# Fitting an antibody to ribosomal protein bS6

How does an antibody grip a surface where greasy and charged side chains lie side by side? The site on small ribosomal subunit protein bS6 from Chloroflexota is largely β-sheet, bordered by loops and helix. Covering its nonpolar groups can pay, but covering a charge without offering it a partner has a cost.

The target sequence: MNGANERQYELVYILRPQLDEAGINSFDARLCEAITAQGGHDIATELWGKRTLAYPINRQYEGYYILHRFQMPPTGTEEVERLLRYSEDVMRFLLMRRDE

The starting antibody Fv: VH: QVQLVQSGAEVKKPGSSVKVSCKASGYSFSLSFIHWVRQAPGQGLEWMGIINDLLGLLYYNQRFKGRVTITADESTSTAYMELSSLRSEDTAVYYCARQEIFEPWDVYWGQGTLVTVSS VL: DIVMTQTPLSLSVTPGQPASISCRSSQSLLNIFGKNDLHWYLQKPGQSPQLLIYKASNRASGVPDRFSGSGSGTDFTLKISRVEAEDVGVYYCMQSRQEPYTFGQGTKLEIK

The two are predicted to dock like this:
Amino acid sequence: MNGANERQYELVYILRPQLDEAGINSFDARLCEAITAQGGHDIATELWGKRTLAYPINRQYEGYYILHRFQMPPTGTEEVERLLRYSEDVMRFLLMRRDE
Amino acid sequence: QVQLVQSGAEVKKPGSSVKVSCKASGYSFSLSFIHWVRQAPGQGLEWMGIINDLLGLLYYNQRFKGRVTITADESTSTAYMELSSLRSEDTAVYYCARQEIFEPWDVYWGQGTLVTVSS
Amino acid sequence: DIVMTQTPLSLSVTPGQPASISCRSSQSLLNIFGKNDLHWYLQKPGQSPQLLIYKASNRASGVPDRFSGSGSGTDFTLKISRVEAEDVGVYYCMQSRQEPYTFGQGTKLEIK
Repeated sequence: MNGANERQYELVYILRPQLDEAGINSFDARLCEAITAQGGHDIATELWGKRTLAYPINRQYEGYYILHRFQMPPTGTEEVERLLRYSEDVMRFLLMRRDE
Repeated sequence: QVQLVQSGAEVKKPGSSVKVSCKASGYSFSLSFIHWVRQAPGQGLEWMGIINDLLGLLYYNQRFKGRVTITADESTSTAYMELSSLRSEDTAVYYCARQEIFEPWDVYWGQGTLVTVSS
Repeated sequence: DIVMTQTPLSLSVTPGQPASISCRSSQSLLNIFGKNDLHWYLQKPGQSPQLLIYKASNRASGVPDRFSGSGSGTDFTLKISRVEAEDVGVYYCMQSRQEPYTFGQGTKLEIK
């Protein structure tokens, strides 16, 4: 893997409000493992916690917001997005490249 | 260079409404949370609410009993706070503050807008 | 709502001496990732507030190292190792653990 091809990514994702602490931690650990498996590193994490939504998402009026910043080869984005898209616990996510 | 410029001071009568603007430059507006905070003369800070349309985040402090409306116009990089049914107790300096989504220590405040409510 | 209580509400300090401000929250500010959602702001006379400390103990960019934050859960402290004239103003703690976000009452720091 060529470090010169790494990009900085920013991810926010929203988990359904019914998850307890163990469920949140378990999902986030799986997501961070997936990022690492794709060559991701330097994962910085911010927990915003449960927040009120301006409009309902999946009939929910609240959600748990978790934010990550990390470096990863662009070839890894498809797998990270796939994990997020197919999880029943993820209401919404946004994965963006920061340094472009 | 991040810069937040708020609209000018206003004098309002009780029962009317005021709309304060907060125009941003030097950053991606969609990647920012905009907070509204007020400070009555000689008093402390009171958080009013937060918005980010892209992430669907909008919250009003219930202390204002539905009198506050916070909006954003991404095309002009401007956030708005409207306070209705004004009372003399609403006399305050109103601040907007920008918080970057992914670097929460990156916080910038507008210059403040004095709103005076008098009969 | 989480109530934030600061002590003292006012202090007068001889230049070069230390100062300490306490902030207590009515609920724990420790989140599930082990971080405290507690922040300190300084409002200098005639200015907008500025961030000093985030997540209990991290200095914001450009903040001198004479400022330090500590504490966890419900009890937090801001310390200034040597007060300078430019440190005059009102200090606020603020929590972002849950909506609505709330501030302490403020601590006015003056120079003797």

None of these antibodies has been made or assayed; all structures and binding effects are computed. Numbering is sequential along each chain. Antibody residues are marked heavy or light, and unmarked residues belong to bS6. Each step is compared with the reference, the best design so far.

## Step 1

Q: Heavy Phe33, in CDR-H1, rests against Trp48. What follows from mutating heavy Phe33 to Pro?

A: Predicted affinity increases, and this becomes the reference. Proline only grazes Trp48, while heavy Phe102 leaves Glu10 for Ala44, Thr45 and Glu46. The benefit may therefore come indirectly, through a rearranged CDR-H3.

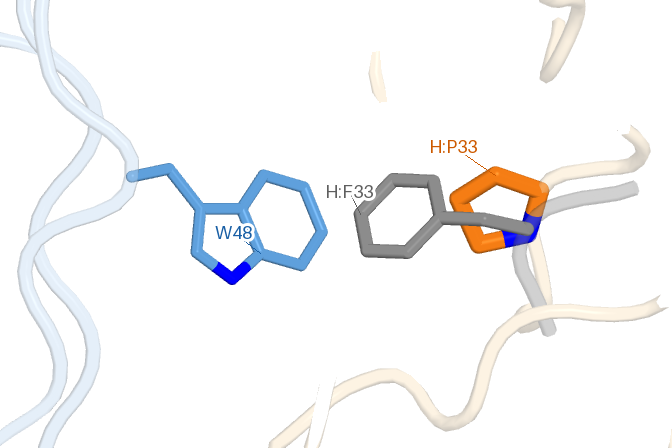
Heavy Phe33 to Pro beside Trp48, with the old side chain gray, the new one orange and the target blue. The close-ups each come from a single predicted structure, whose polar contacts are dashed; the text follows the consensus of the predictions, so the two can differ.

## Step 2

Q: Heavy Ile101, in CDR-H3, lightly brushes Val12, Leu67 and their neighbors. Does heavy Ile101 to Val matter?

A: Predicted affinity is about the same, and the reference stays. Valine settles against Leu67, and nearby gains and losses of contact perhaps cancel.

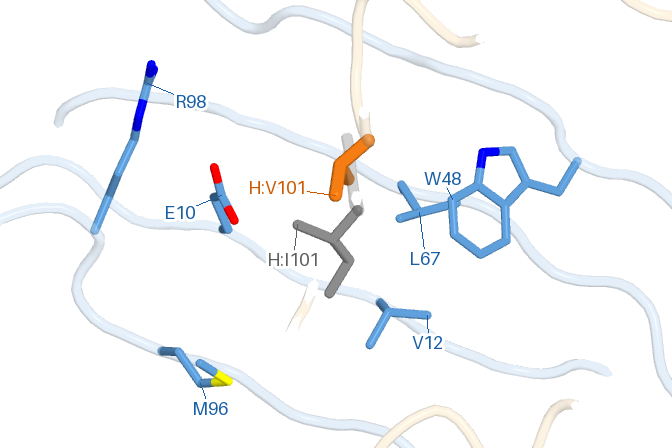
Heavy Ile101 to Val near Val12, Trp48 and Leu67.

## Step 3

Q: Heavy Asp53, in CDR-H2, scarcely reaches Tyr55. What about heavy Asp53 to Tyr?

A: Predicted affinity decreases sharply, so aspartate stays. The complex cannot be modelled reliably, leaving no contacts to interpret. Aspartate may support the loop's shape, or the ring may not fit.

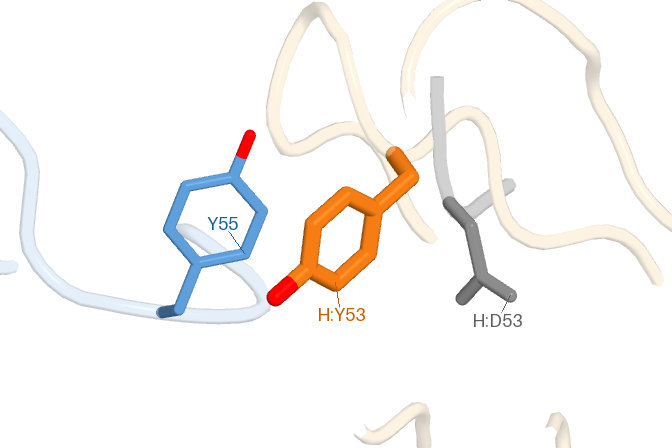
Heavy Asp53 to Tyr near Tyr55.

## Step 4

Q: Heavy Leu58, in CDR-H2, lies against Ala54. How does heavy Leu58 to Phe fare?

A: It underperforms in silico and is dropped. The ring also meets Ala54, so the contacts do not explain the loss.

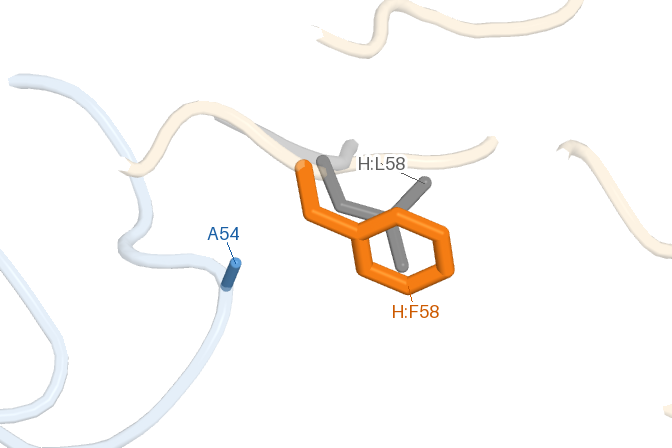
Heavy Leu58 to Phe beside Ala54.

## Step 5

Q: Heavy Leu54, in CDR-H2, touches Leu94 and hydrogen-bonds to Arg92 through its backbone. What does heavy Leu54 to Trp do?

A: It is expected to reduce affinity, and leucine stays. Both interactions persist, but heavy Phe102 loses Glu46, suggesting that the added bulk disturbs packing elsewhere.

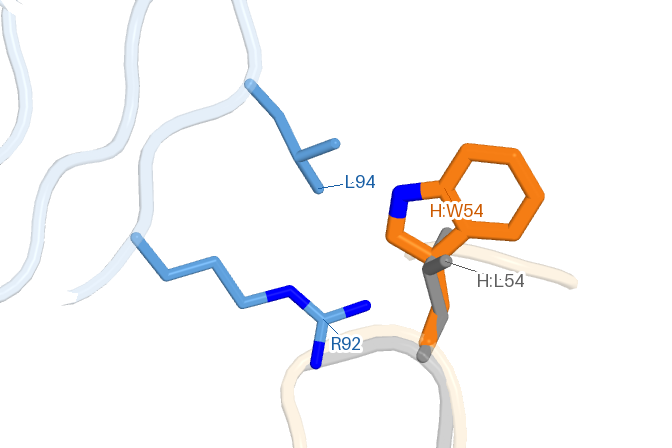
Heavy Leu54 to Trp with Arg92 and Leu94.

## Step 6

Q: Heavy Gly56, in CDR-H2, shares a backbone hydrogen bond with Ala54. What comes of heavy Gly56 to Val?

A: The variant outperforms in silico and becomes the reference. Valine keeps that bond, adds one from its backbone to Tyr65, and nestles among Leu53, Ala54, Tyr55 and Ile57. It probably buries nonpolar loop surface that glycine leaves uncovered.

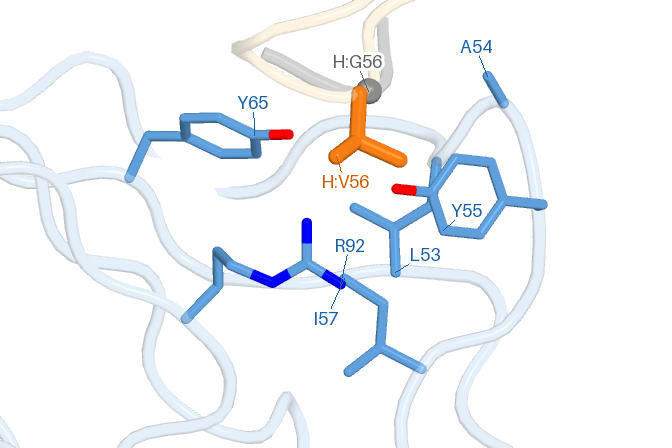
Heavy Gly56 to Val among Leu53, Ala54, Tyr55 and Ile57.

## Step 7

Q: Heavy Leu55 touches Val12 and Trp48, and heavy Pro104 touches Glu46 and Trp48. Light Phe33 covers Thr45, Leu47 and Ile66, while light Lys55 forms a salt bridge with Glu46. What if we combine heavy Leu55 to Ala, heavy Pro104 to Asn, light Phe33 to Tyr and light Lys55 to His?

A: Predicted affinity decreases, and none is kept. Alanine retains only a backbone bond to Tyr65, asparagine and histidine find no lasting partner, and tyrosine lies on Leu47 and Gly49. Lost packing and the lost salt bridge are plausible causes, but cannot be separated.

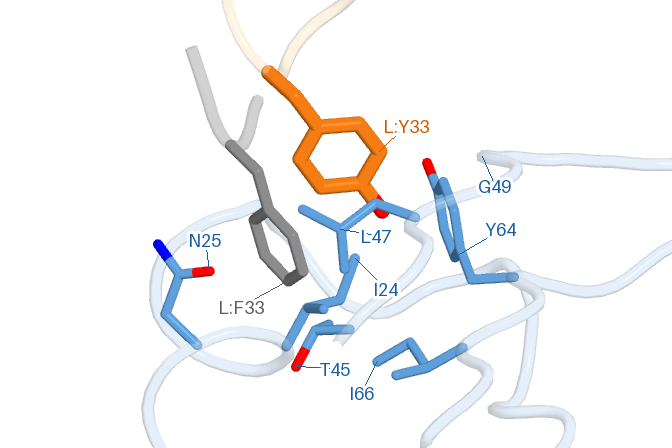
Light Phe33 to Tyr near Thr45, Leu47, Gly49 and Ile66.

## Step 8

Q: Heavy Pro33 makes only glancing contact with Trp48. What happens on returning heavy Pro33 to Phe?

A: The reversal underperforms in silico, so the reference holds. The ring regains Trp48, but heavy Leu55 and heavy Leu57 lose it, hinting that these residues compete for one surface.

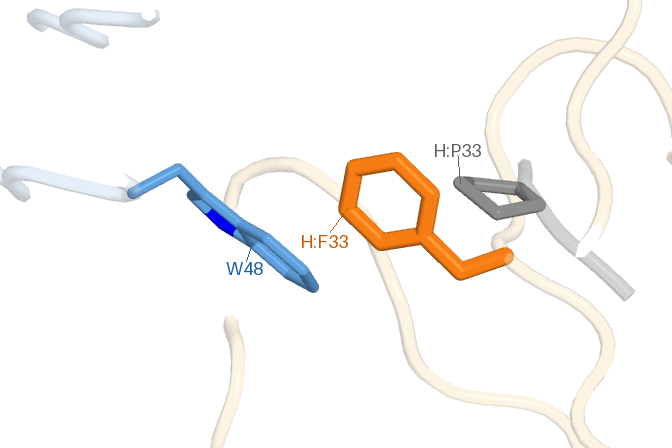
Heavy Pro33 to Phe beside Trp48.

## Step 9

Q: Heavy Pro33 skims Trp48, heavy Val56 sits against the Ala54 loop, heavy Ile101 touches Val12, and heavy Glu103 hardly reaches Arg69. What results from heavy Pro33 to Phe, heavy Val56 to Ile, heavy Ile101 to Val and heavy Glu103 to Tyr together?

A: The set is expected to enhance affinity, and all four enter the reference. Phenylalanine meets Trp48, isoleucine covers Ala54, Tyr55 and Ile57, and valine makes little contact. Tyrosine lies against Arg69 and Arg98, whose flat charged groups can suit an aromatic ring. The first and third mutations brought no gain alone, which points toward the other two or the combination, but none is isolated.

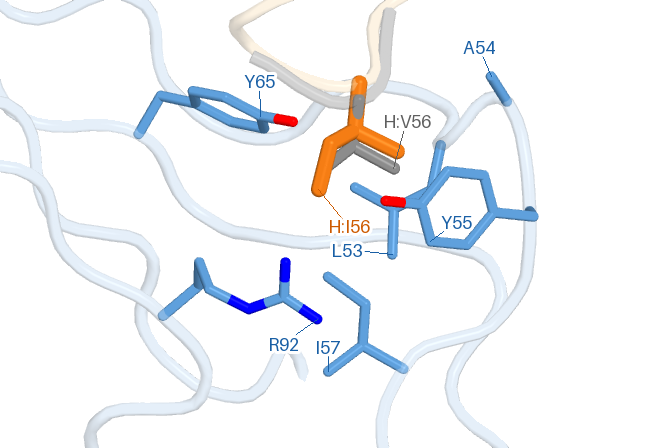
Heavy Val56 to Ile near Ala54, Tyr55 and Ile57.

## Step 10

Q: Heavy Ile56 contacts Ala54, Tyr55 and Ile57. What is the effect of heavy Ile56 to Gly?

A: Predicted affinity decreases, and isoleucine stays. The backbone bond to Ala54 survives but the packing vanishes. Together with step 6, this suggests that the side chain itself contributes.

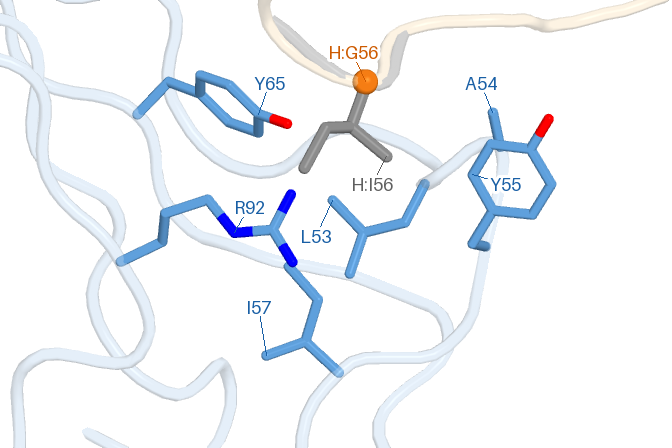
Heavy Ile56 to Gly near Ala54, Tyr55 and Ile57.

## Step 11

Q: Heavy Leu58 touches Ala54, heavy Phe102 lies across the sheet around Val12, heavy Tyr103 meets Arg69 and Arg98, and light Tyr101 hydrogen-bonds to Arg51. How do heavy Leu58 to Val, heavy Phe102 to Tyr, heavy Tyr103 to Gln and light Tyr101 to Trp fare together?

A: They underperform in silico by a wide margin and are discarded. No dependable binding geometry emerges, so the loss cannot be traced to any contact or single mutation.

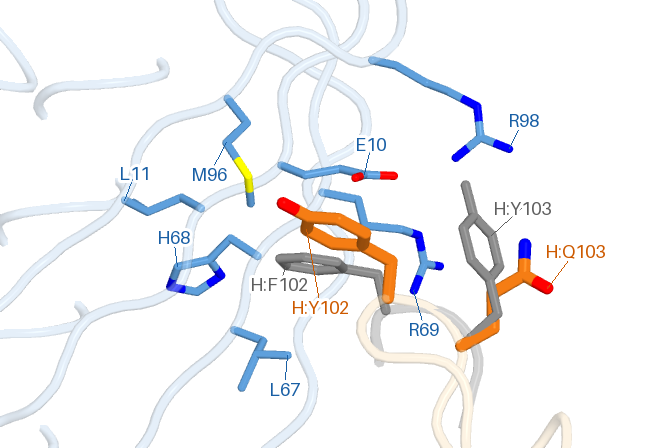
Heavy Phe102 to Tyr and heavy Tyr103 to Gln, laid onto the earlier design's pose, near Glu10, Arg69 and Arg98.

## Step 12

Q: Heavy Leu31, in CDR-H1, leans on Met96. Where does heavy Leu31 to Asp lead?

A: This mutation is expected to reduce affinity and is not kept. Aspartate forms a salt bridge with Arg98 but sits close to Glu10. Repulsion and the lost nonpolar contact probably outweigh the new pairing.

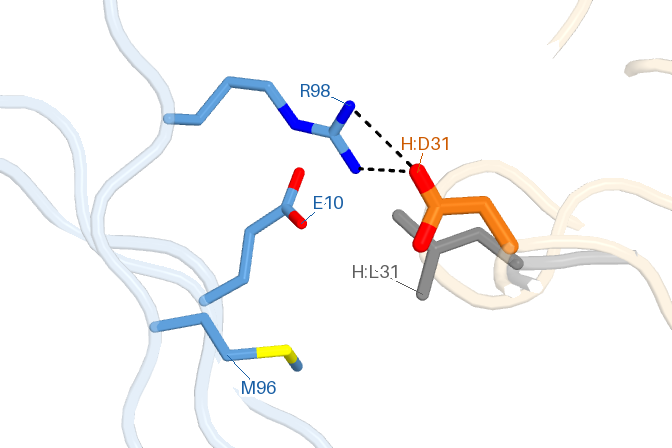
Heavy Leu31 to Asp with Glu10, Met96 and Arg98.

## Step 13

Q: Light Arg97, in CDR-L3, hydrogen-bonds to Arg51 through its backbone. What about light Arg97 to Ile?

A: Predicted affinity holds roughly steady, and the reference is unchanged. The bond remains, presumably because it needs no particular side chain.

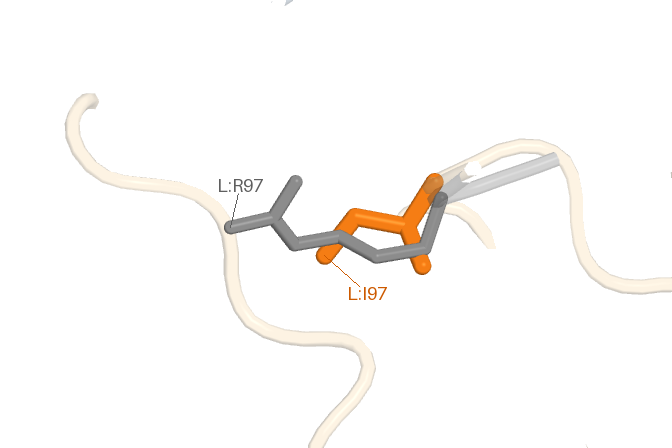
Light Arg97 to Ile, with no target residue close enough to draw.

## Step 14

Q: Light Glu99, in CDR-L3, touches Arg51 and hydrogen-bonds to Thr52. What does light Glu99 to Tyr bring?

A: The two perform about equally in silico, so glutamate stays. Tyrosine rests on Arg51 and Thr52, and this packing may offset the lost hydrogen bonding.

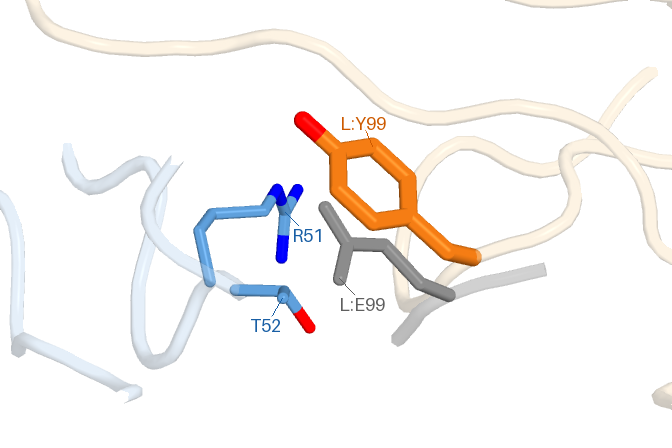
Light Glu99 to Tyr beside Arg51 and Thr52.

## Step 15

Q: Heavy Leu31 touches Met96, heavy Ile56 the Ala54 loop, heavy Tyr59 Thr52, and heavy Tyr103 both Arg69 and Arg98. What follows from heavy Leu31 to Ile, heavy Ile56 to Gly, heavy Tyr59 to Leu and heavy Tyr103 to Phe?

A: Predicted affinity decreases greatly, and the reference stands. Glycine loses both the packing and the backbone bond to Ala54, while the other replacements keep their partners. Step 10 makes glycine a likely contributor, though perhaps not the only one.

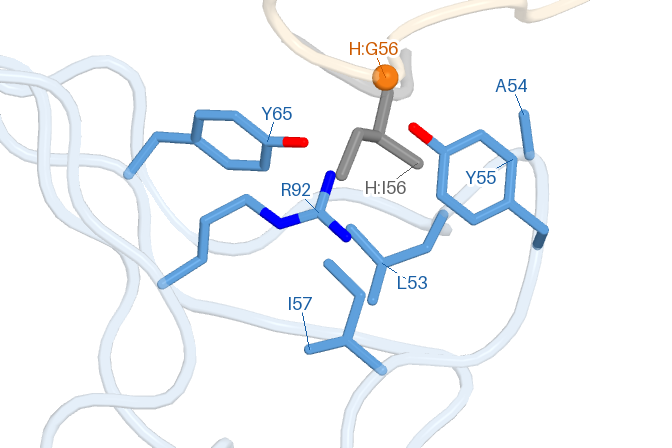
Heavy Ile56 to Gly near Ala54, Tyr55 and Tyr65.

## Step 16

Q: Heavy Phe102, in CDR-H3, spans Glu10, Leu11, Val12, Leu67, Arg69 and Met96. How does heavy Phe102 to Tyr fare alone?

A: It underperforms in silico, so phenylalanine stays. Tyrosine keeps the backbone bond to Arg69 but loses Val12 and Met96. Its hydroxyl may push the ring off these nonpolar partners.

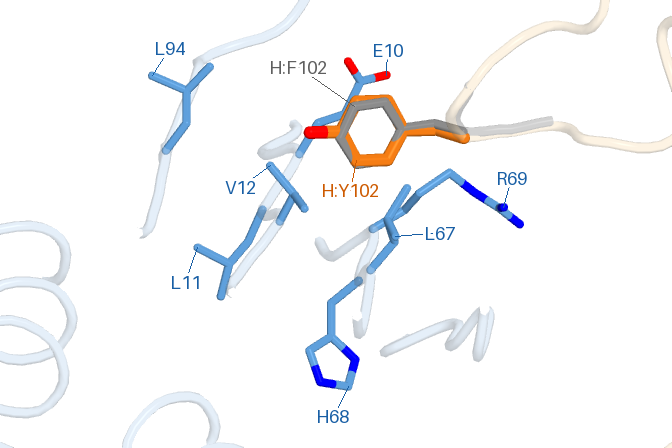
Heavy Phe102 to Tyr near Glu10, Val12, Leu67 and Arg69.

## What bS6 asks of a binder

The best design comes from step 9: VH: QVQLVQSGAEVKKPGSSVKVSCKASGYSFSLSFIHWVRQAPGQGLEWMGIINDLLILLYYNQRFKGRVTITADESTSTAYMELSSLRSEDTAVYYCARQEVFYPWDVYWGQGTLVTVSS VL: DIVMTQTPLSLSVTPGQPASISCRSSQSLLNIFGKNDLHWYLQKPGQSPQLLIYKASNRASGVPDRFSGSGSGTDFTLKISRVEAEDVGVYYCMQSRQEPYTFGQGTKLEIK

It far outperforms the start in silico, with a confidently modelled interface. Its net mutations are heavy Gly56 to Ile, heavy Ile101 to Val and heavy Glu103 to Tyr.

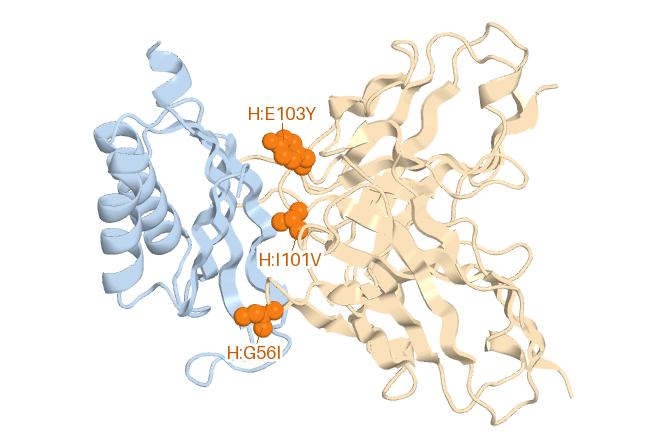
The final complex, with bS6 pale blue, the antibody pale orange and side chains that differ from the start as orange spheres.

The predictions favor a branched nonpolar side chain at heavy 56 against the Ala54 loop, phenylalanine at heavy 102 across the sheet, and leucine at heavy 31 on Met96. Tyrosine at heavy 103 beside the arginines has support only from combined mutations, as do heavy Leu55, heavy Pro104, light Phe33 and the light Lys55 salt bridge. At heavy 33, proline wins the single comparisons, although the best design carries phenylalanine. Heavy 101, light 97 and light 99 tolerate the replacements tried.

The predictions disfavor large aromatics at heavy 53, 54 and 58, glycine at heavy 56, a ring hydroxyl at heavy 102, and a negative charge at heavy 31 beside Glu10.